# Nanobody design against the Mob1-like protein of Spironucleus salmonicida

The nanobody covered a patch of the Mob1-like protein of Spironucleus salmonicida made of helical surface and an adjoining loop, where aromatic and aliphatic side chains lay among charged ones. The structures and outcomes described here are all computational predictions, with no experimental test behind them.

Target sequence: MFNRNQTIKQTQNYIPSLNNLQSMSLDMPNVSVPKDQSRNEWVAYHVFEFLKYMKDIQAIIQDTCTCPTMKCGGFEFMWSDGKATQSLSALEYFNKVESLIYKLSADESMFPIDNTKYQRDFIKKVSTIYRRMFRTFVHAYLQHQDYLKDQGLELVCLSKMKHFYYFCKEYDLCKKEDFSIIQGIIDKI

Starting nanobody: QVQLVESGGGLVQPGGSLRLSCAASGFRLYLFVMAWFRQAPGKEREGVSWLIMALGRPTYVDSVKDRFTISRHNANNTVYLQMNMLKPEDTAIYYCAAGRISEEYLPESDYKYWGQGTQVTVSS

Predicted complex (target, then binder):
């Protein structure tokens, strides 16, 4: 069981630059569960759709990211496996999130083959994946914004982060404090 | 419950092509690695190609690289093996198999679901 409250360190007050965002317009994502599909199955399926987003973002920043910690604005995130807490480089953090996804998705009690067998606490359990994935999108945007602009990829990354944000909000997958880091950005785009 | 049914095998001349299909029952293939295995007469069954379904990430053994393509069709829960430039040594029963998703290579014993197989014969 991961203990998220012991892994968050605020290093500074951070106020993101919002000036260039006023000229951007991004479509609102459609996060609604399709007809005839359960909410739990929709959330479970989207772990992998968002893993694709995370992998795309990782590929974009792979050659430029040398961040020695998982910094997201004024916060640093450490990795805990329930036994130890350790500081990872940002790219190591991405890899750990991917490995966590594979580990938990192979657990039949958490991701059952029969989609009628999700445990009642599935949303609470799967939120540990979503909250950590969110940090990867936030890291890439906040810490590599100039690189993303130079590559013409800022809008792509913001669009993926916006989709993730509204999905998490719709299905109660992240806490309000998780969003605070980028709320000003999300409100503008 | 996952059920796998192969089709598309047959007789083909060397240099020819075949496309194998593996139809899966259910909507949950994203939890799986799907693989093609083959067993030639008198030989042990061997892996040929595998696909992490959630990511669409394919892998191939060296002997079929650049000739075979594993792919998926999301809408109908089907995995394909496009086999081009077929050789007599490709003659085998081809099996579709599924194992739970993993970042690392899955040994054959970790594939819990298997089709009945489809014969591919490459004959001069």
């Amino acid at each position: 069981m991961f203990n998220r409250n012991q892994t968050i360190k605020q290093t500074q007050n951070y106020i993101p630059s919002l000036n260039n965002l006023q000229s951007m317009s991004l479509d609102m994502p459609n996060v609604s569960v399709p007809k005839d599909q359960s909410r739990n199955e929709w959330v479970a399926y989207h772990v992998f759709e968002f893993l694709k987003y995370m992998k795309d973002i990782q590929a974009i920043i792979q050659d430029t990211c040398t961040c020695p910690t998982m910094k997201c604005g004024g916060f640093e995130f450490m990795w805990s496996d329930g036994k130890a807490t350790q500081s990872l480089s940002a790219l190591e953090y991405f890899n750990k999130v991917e490995s966590l996804i594979y580990k938990l998705s192979a657990d039949e009690s958490m991701f059952p083959i029969d989609n009628t067998k999700y445990q009642r606490d599935f949303i609470k359990k799967v939120s540990t994946i979503y909250r950590r994935m969110f940090r990867t999108f936030v890291h890439a945007y906040l810490q590599h914004q100039d690189y993303l602009k130079d590559q013409g990829l800022e809008l792509v990354c913001l669009s993926k982060m916006k989709h993730f944000y509204y999905f998490c909000k719709e299905y109660d997958l992240c806490k309000k404090e998780d969003f605070s880091i980028i709320q000003g950005i999300i409100d503008k785009i | 419950q996952v059920q796998l049914v192969e089709s598309g095998g047959g007789l083909v001349q060397p240099g020819g092509s075949l496309r194998l299909s593996c139809a899966a029952s259910g909507f949950r293939l994203y939890l799986f690695v799907m693989a093609w295995f083959r067993q030639a007469p008198g030989k042990e069954r061997e892996g040929v190609s595998w696909l992490i379904m959630a990511l669409g990430r394919p892998t191939y053994v060296d002997s079929v690289k650049d000739r075979f393509t594993i792919s998926r069709h999301n809408a109908n829960n089907t995995v394909y093996l496009q086999m081009n430039m077929l050789k007599p040594e490709d003659t085998a029963i081809y099996y579709c198999a599924a194992g739970r998703i993993s970042e690392e290579y899955l040994p054959e014993s970790d594939y819990k679901y298997w089709g009945q197989g489809t014969q591919v014969t490459v004959s001069s």

On the target, the helices presented Glu41, Tyr45, Phe48, Leu51, Lys55 and Tyr102, while the loop contributed Glu108 and the stretch from Phe111 to Tyr118. Residues are numbered sequentially along each chain, not by an antibody scheme. Each mutant was compared with the parent sequence, meaning the best design up to that point.

## 1. Arg28Trp and Glu103Val

Combining Arg28Trp in CDR1 with Glu103Val in CDR3 was predicted to diminish binding sharply. Arg28 had formed a salt bridge with the target's Glu41 and hydrogen bonds to Tyr118 and the backbone of Pro112 and Ile113. Binder Glu103 had hydrogen-bonded to target Ser99 and rested against Tyr102. The mutant could not be placed reliably, perhaps because bulky, neutral tryptophan was a poor substitute for a flexible cation.

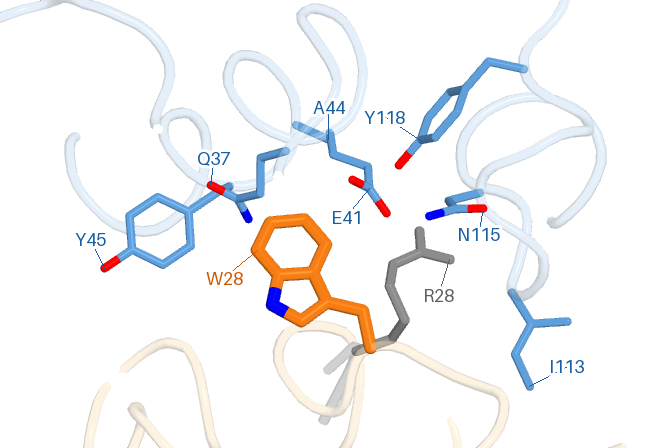
Arg28Trp near target Glu41, Ile113 and Tyr118, with the old side chain gray, the new one orange and target residues blue. In every panel, a dashed line is a polar contact in that particular model; only those that persist from model to model count as bonds in the text.

## 2. Tyr30Ser and Glu103Asn

The mutant carrying Tyr30Ser and Glu103Asn scored far below the parent sequence. Tyr30, in CDR1, had hydrogen-bonded to the target's Glu41 and lain against Ala44, Tyr45 and Phe48. Serine retains a hydroxyl but lacks the ring's reach and surface, a possible reason why no dependable binding mode emerged.

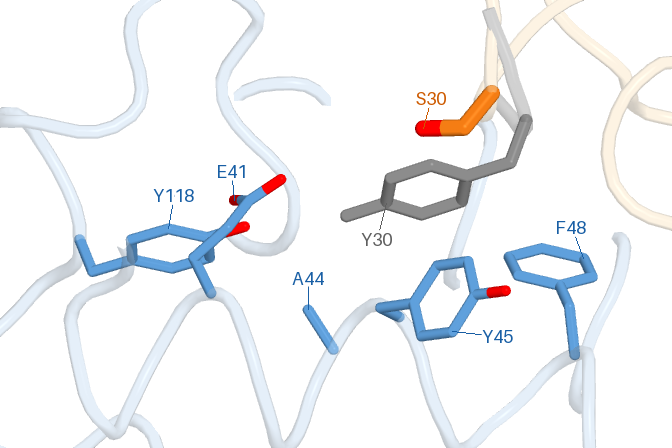
Tyr30Ser beside target Glu41, Tyr45 and Phe48.

## 3. Arg28Ile and Tyr113Trp

With Arg28Ile and the CDR3 mutation Tyr113Trp, the modelled interface deteriorated. Ile28 kept only a nonpolar contact with the target's Ile113, which binder Trp113 touched as the tyrosine had. Binder Ile101 gained a backbone hydrogen bond to target Ser105 but left Phe48, while the links from binder Tyr30 to Glu41 and from binder Arg100 to Glu108 broke. Losing the charge and hydrogen bonds at position 28 probably loosened the wider interface.

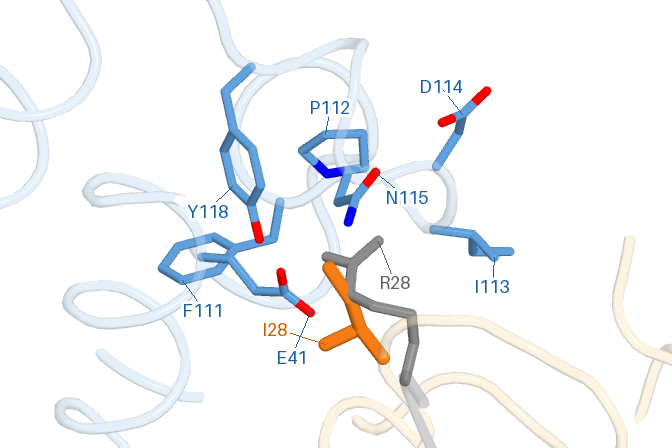
Arg28Ile with target Glu41, Pro112, Ile113 and Tyr118.

## 4. Arg28Gly and Ile101Val

Arg28Gly together with Ile101Val was expected to give a weaker binder. Glycine removed the side chain that had joined the target's Glu41 to its loop, and valine shortened the CDR3 residue that had lain against target Phe48 and Tyr102. The mutant's position was uncertain, and either loss could have mattered.

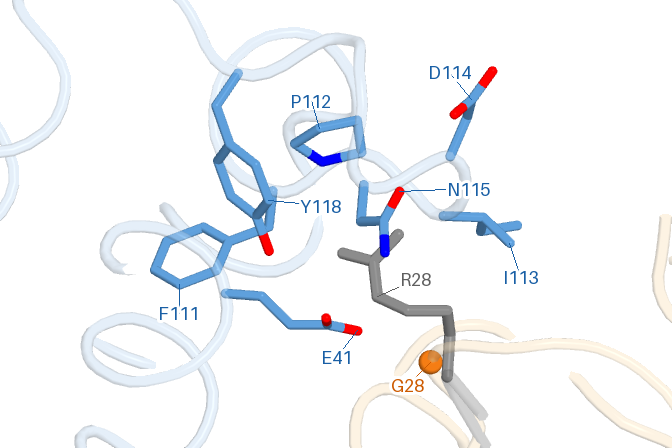
Arg28Gly near target Glu41 and the loop from Phe111 to Tyr118.

## 5. Phe32Lys and Leu55Arg

Predicted binding fell steeply with Phe32Lys in CDR1 and Leu55Arg in CDR2. The original residues had made hydrophobic contacts with the target's Ile113 and Leu51, respectively, and the mutant had no trustworthy placement. Charges are costly to bury against such partners, and the arginine may also have been repelled by target Lys52 and Lys55.

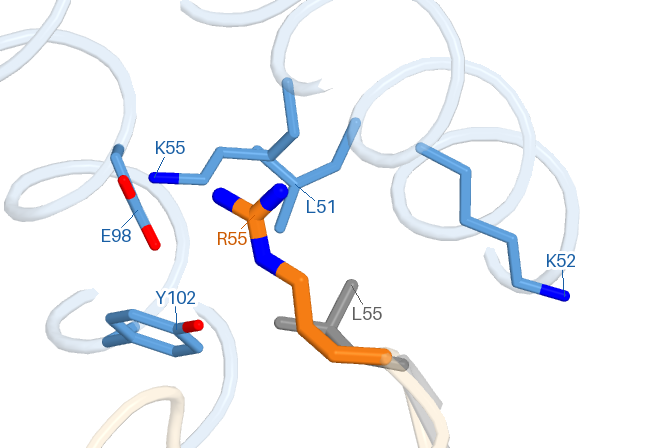
Leu55Arg, laid onto the earlier design's pose, near target Leu51, Lys52 and Lys55.

## 6. Tyr30Ile and Phe32His

Two CDR1 mutations, Tyr30Ile and Phe32His, made the modelled interface much worse. Isoleucine could not reproduce the tyrosine's hydrogen bond to target Glu41, and histidine offered target Ile113 a smaller, more polar ring. With the complex poorly defined, both remained plausible causes.

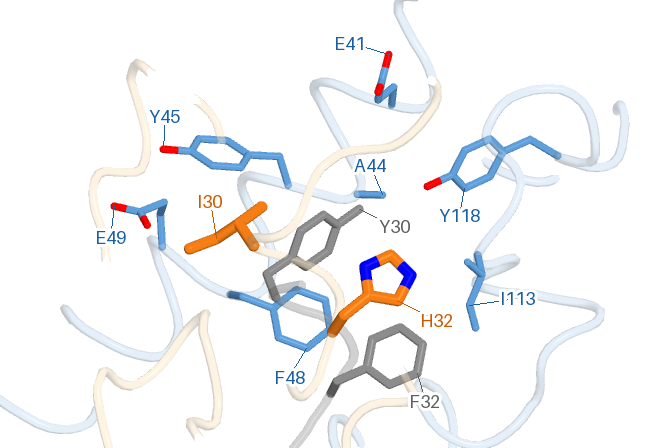
Tyr30Ile and Phe32His with target Glu41, Tyr45, Phe48 and Ile113.

## 7. Ala54Val and Ile101Arg

The pairing of Ala54Val in CDR2 with Ile101Arg scored well below the parent sequence. Both original side chains had touched the target's Phe48, and no convincing arrangement was found without them. Valine may have crowded that ring, or arginine may have brought an unpaired charge between it and target Tyr102.

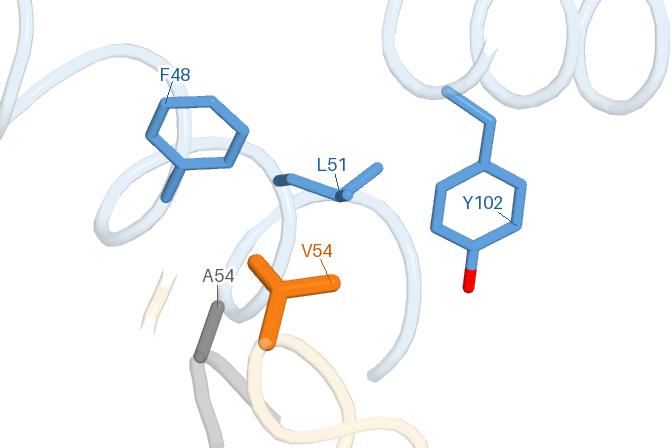
Ala54Val beside target Phe48, Leu51 and Tyr102.

## 8. Leu55Met and Glu103Ala

Leu55Met with Glu103Ala left predicted binding essentially unchanged, and the parent sequence was retained. Met55 kept the contact with target Leu51 and reached Lys55, whereas Ala103 lost the hydrogen bond to target Ser99 and only grazed Tyr102. Binder Ile101 gained a backbone hydrogen bond to target Ser105, binder Arg100 lost its salt bridge, and binder Glu104 came near the target's like-charged Glu98. The glutamate at binder position 103 thus appeared dispensable, although gains and losses may have cancelled.

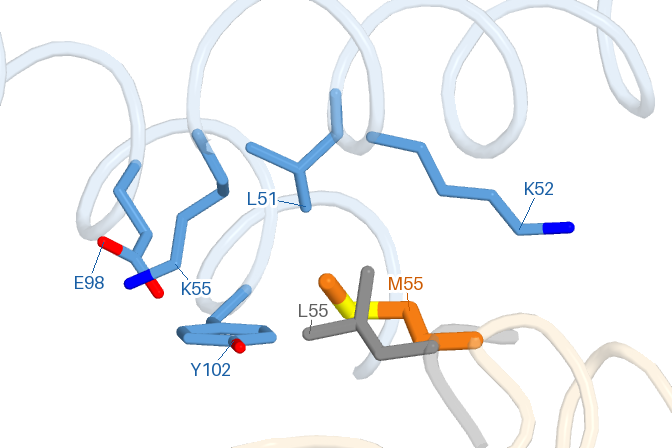
Leu55Met near target Leu51, Lys52 and Lys55.

## 9. Arg28Tyr and Glu103Phe

Introducing Arg28Tyr and Glu103Phe produced what was expected to be a far weaker binder. Neither ring could be assigned reliable contacts. As with tryptophan, tyrosine at position 28 forfeited the salt bridge to target Glu41, though the bulk of binder Phe103 might also have interfered.

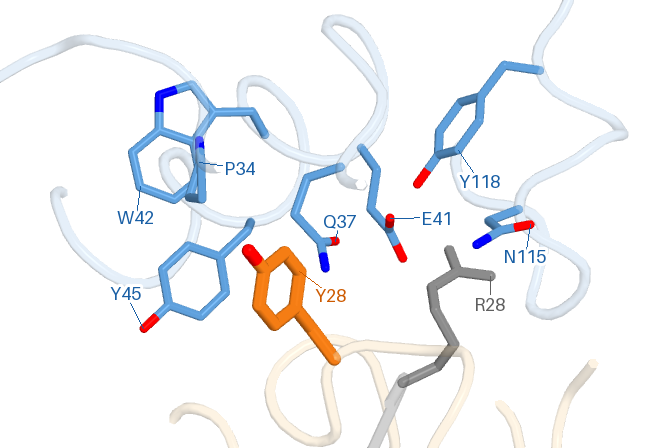
Arg28Tyr among target Glu41, Tyr45, Asn115 and Tyr118.

## 10. Arg28Lys and Glu103Met

Arg28Lys and Glu103Met were together predicted to boost binding greatly, and this mutant became the parent sequence. Lys28 preserved the salt bridge to target Glu41 and the hydrogen bonds to Tyr118 and the Pro112 backbone, and exchanged the bond to the Ile113 backbone for one to Asn115. Met103 gave up the bond to target Ser99 and only brushed Tyr102. Lysine's compact charged tip may have fitted the site better, and methionine removed an acid near the target's Glu98, but their contributions were not separated.

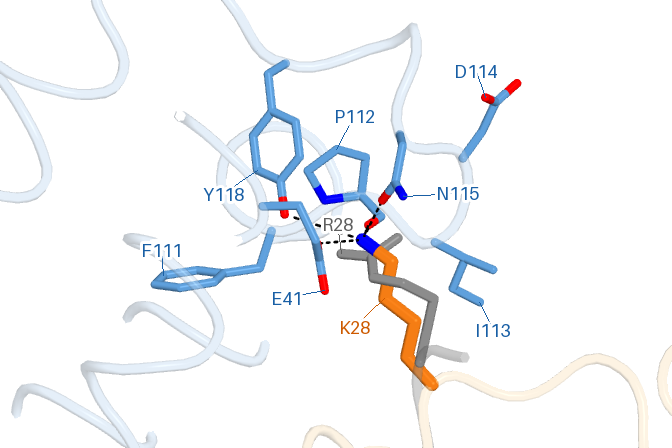
Arg28Lys with target Glu41, Pro112, Asn115 and Tyr118.

## 11. Met53Val and Glu104Gly

The modelled interface improved with Met53Val in CDR2 and Glu104Gly in CDR3, and both were carried forward. Neither residue at position 53 touched the target consistently. Glycine dropped the glutamate's marginal contact with target Tyr102, and binder Arg100 lost its hydrogen bond to the backbone of target Phe111. These contacts did not explain the gain; altered loop shape or less negative charge near target Glu98 might have contributed.

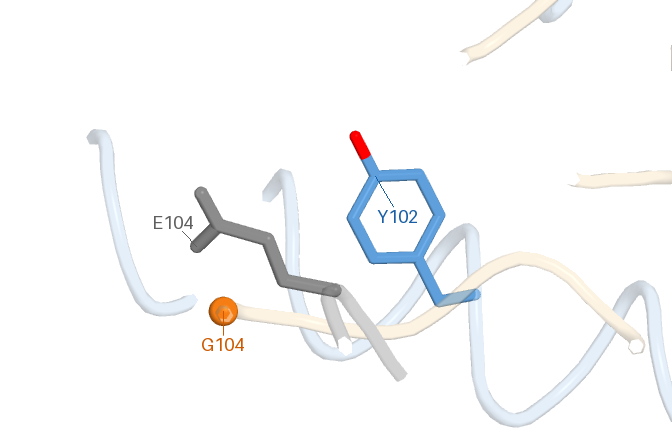
Glu104Gly beside target Tyr102.

## 12. Leu31Met and Ala54Ser

A mutant with Leu31Met in CDR1 and Ala54Ser scored below the parent sequence. Met31 still met the target's Phe48 and Phe111, and Ser54 still met Phe48, so the contacts gave no clear reason. A more flexible chain or a hydroxyl may have suited this aromatic patch less well.

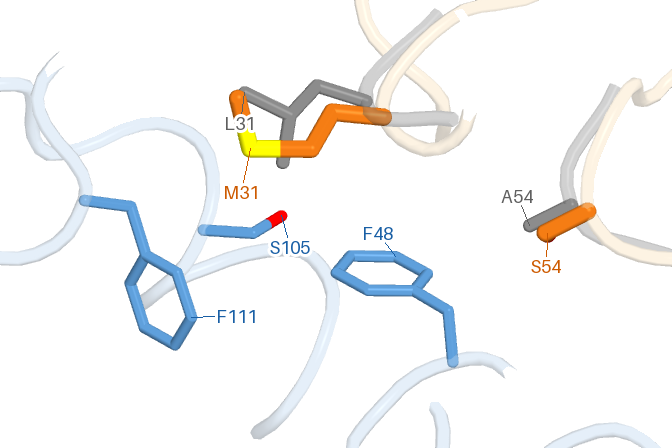
Leu31Met and Ala54Ser against target Phe48 and Phe111.

## 13. Lys28His and Met103Gln

After Lys28His and Met103Gln, the modelled interface deteriorated markedly. His28 hardly reached target Glu41 and lost the lysine's salt bridge and hydrogen bonds, as might be expected of a shorter, mostly neutral residue. Met103 had by now settled against target Glu98, Ser99 and Tyr102, but glutamine made no lasting contact. Binder Leu55 also left target Lys55. Renewed contacts from binder Phe32 to Ile113 and from binder Arg100 to the Phe111 backbone did not compensate.

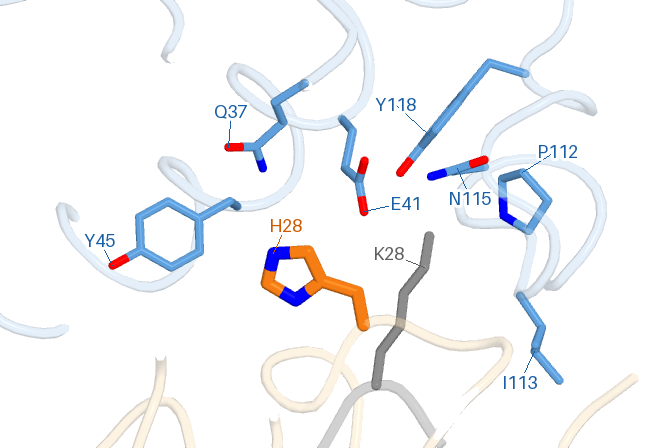
Lys28His near target Glu41, Pro112, Asn115 and Tyr118.

## 14. Arg100Thr and Ile101Met

The CDR3 mutations Arg100Thr and Ile101Met scored about level with the parent sequence and were not kept. Thr100 lay against target Ala106, without the arginine's salt bridge to Glu108 or its hydrogen bond to the Ser105 backbone. Met101 maintained the packing against target Phe48 and Tyr102. This suggested that the salt bridge was not essential, at least alongside methionine.

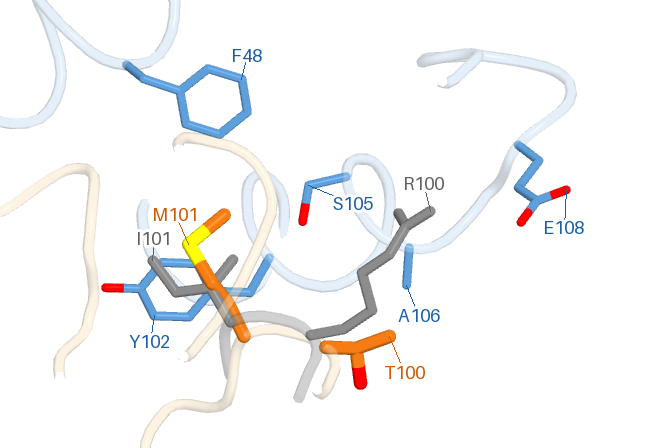
Arg100Thr and Ile101Met with target Phe48, Tyr102, Ala106 and Glu108.

## 15. Leu29Met and Arg57Glu

Leu29Met in CDR1 with Arg57Glu in CDR2 was expected to make a stronger binder, which became the parent sequence. Position 29 had no persistent target contact either way. Arg57 had sat near the target's Lys55, so glutamate probably relieved a repulsion, although it only skimmed that lysine. Binder Lys28 also gained packing against target Pro112 and a backbone-to-backbone hydrogen bond with Ile113, and its bond to Asn115 shifted to that residue's backbone. Neither mutation was tried alone.

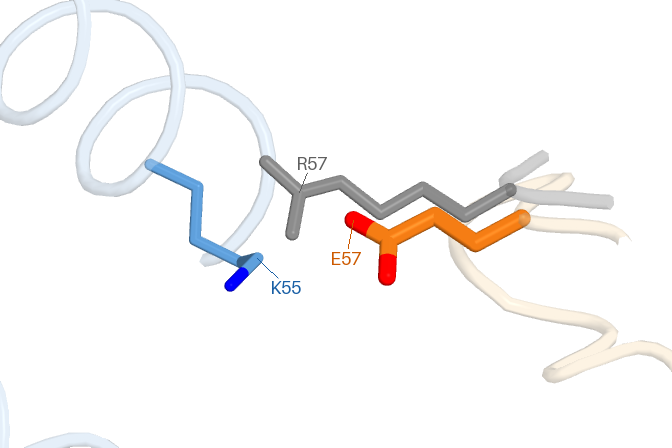
Arg57Glu beside target Lys55.

## 16. Gly26Pro and Tyr30Pro

Gly26Pro and Tyr30Pro, both in CDR1, were predicted to diminish binding severely. Gly26 had lain at the fringe of target Ile113 and Asp114, while Tyr30 had engaged Glu41, Tyr45 and Phe48. The mutant's placement was unresolved. Besides removing the tyrosine ring, the prolines may have distorted the loop carrying binder Lys28.

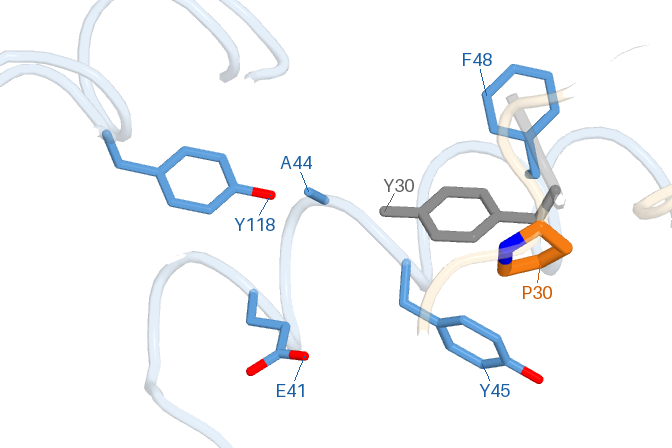
Tyr30Pro near target Glu41, Tyr45 and Phe48.

## 17. Tyr30Leu and Lys112His

The mutant with Tyr30Leu and the CDR3 mutation Lys112His scored far below the parent sequence. It yielded no reliable complex. Binder Lys112 had made only glancing contact with target Glu108, so the tyrosine was the likelier loss. Leucine, like serine, isoleucine and proline, could not offer both an aromatic ring and a hydroxyl reaching target Glu41.

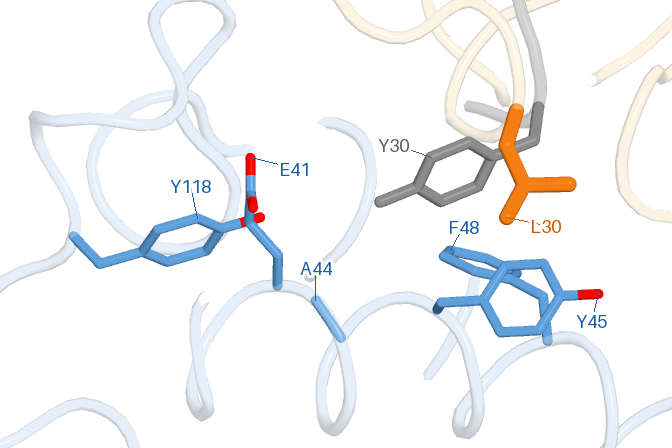
Tyr30Leu with target Glu41, Tyr45 and Phe48.

## The final design

The best design was mutant 15, which carried Arg28Lys, Leu29Met, Met53Val, Arg57Glu, Glu103Met and Glu104Gly. It scored far above the starting nanobody, and its interface was predicted with confidence.

Final nanobody: QVQLVESGGGLVQPGGSLRLSCAASGFKMYLFVMAWFRQAPGKEREGVSWLIVALGEPTYVDSVKDRFTISRHNANNTVYLQMNMLKPEDTAIYYCAAGRISMGYLPESDYKYWGQGTQVTVSS

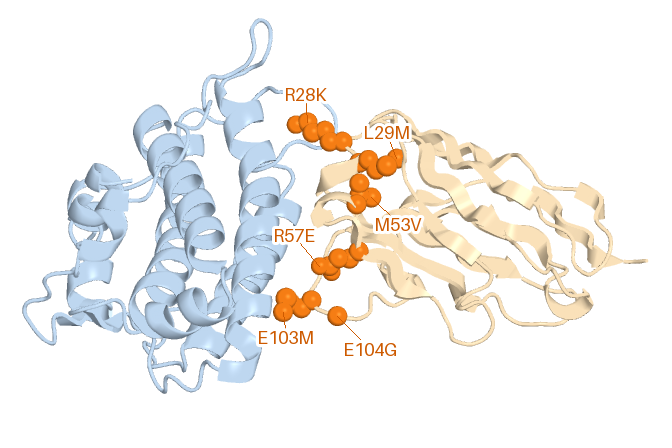
The final complex, with the target pale blue, the binder pale orange and side chains that differ from the start as orange spheres.

## What this target wants from a binder

The predictions favored a long, positively charged side chain at binder position 28, pairing with target Glu41 and hydrogen-bonding to the nearby loop. Lysine featured in the best designs, and every mutant with an aromatic, aliphatic or glycine residue there fared worse. They also favored tyrosine at binder position 30, bonding to target Glu41 and covering Tyr45 and Phase48's ring, Phe48.

Around these anchors, the models preferred nonpolar binder residues: Leu31, a small Ala54 and Ile101 around target Phe48, Phe27 and Phe32 against Ile113, Leu55 against Leu51, and Met103 against Tyr102. Methionine appeared tolerable at binder positions 55 and 101, and Arg100 seemed replaceable.

The predictions argued against charges in these hydrophobic contacts, prolines in CDR1, positive residues facing target Lys55 and, more tentatively, acids near target Glu98. Because every mutant carried two mutations, each single-position preference remains an inference.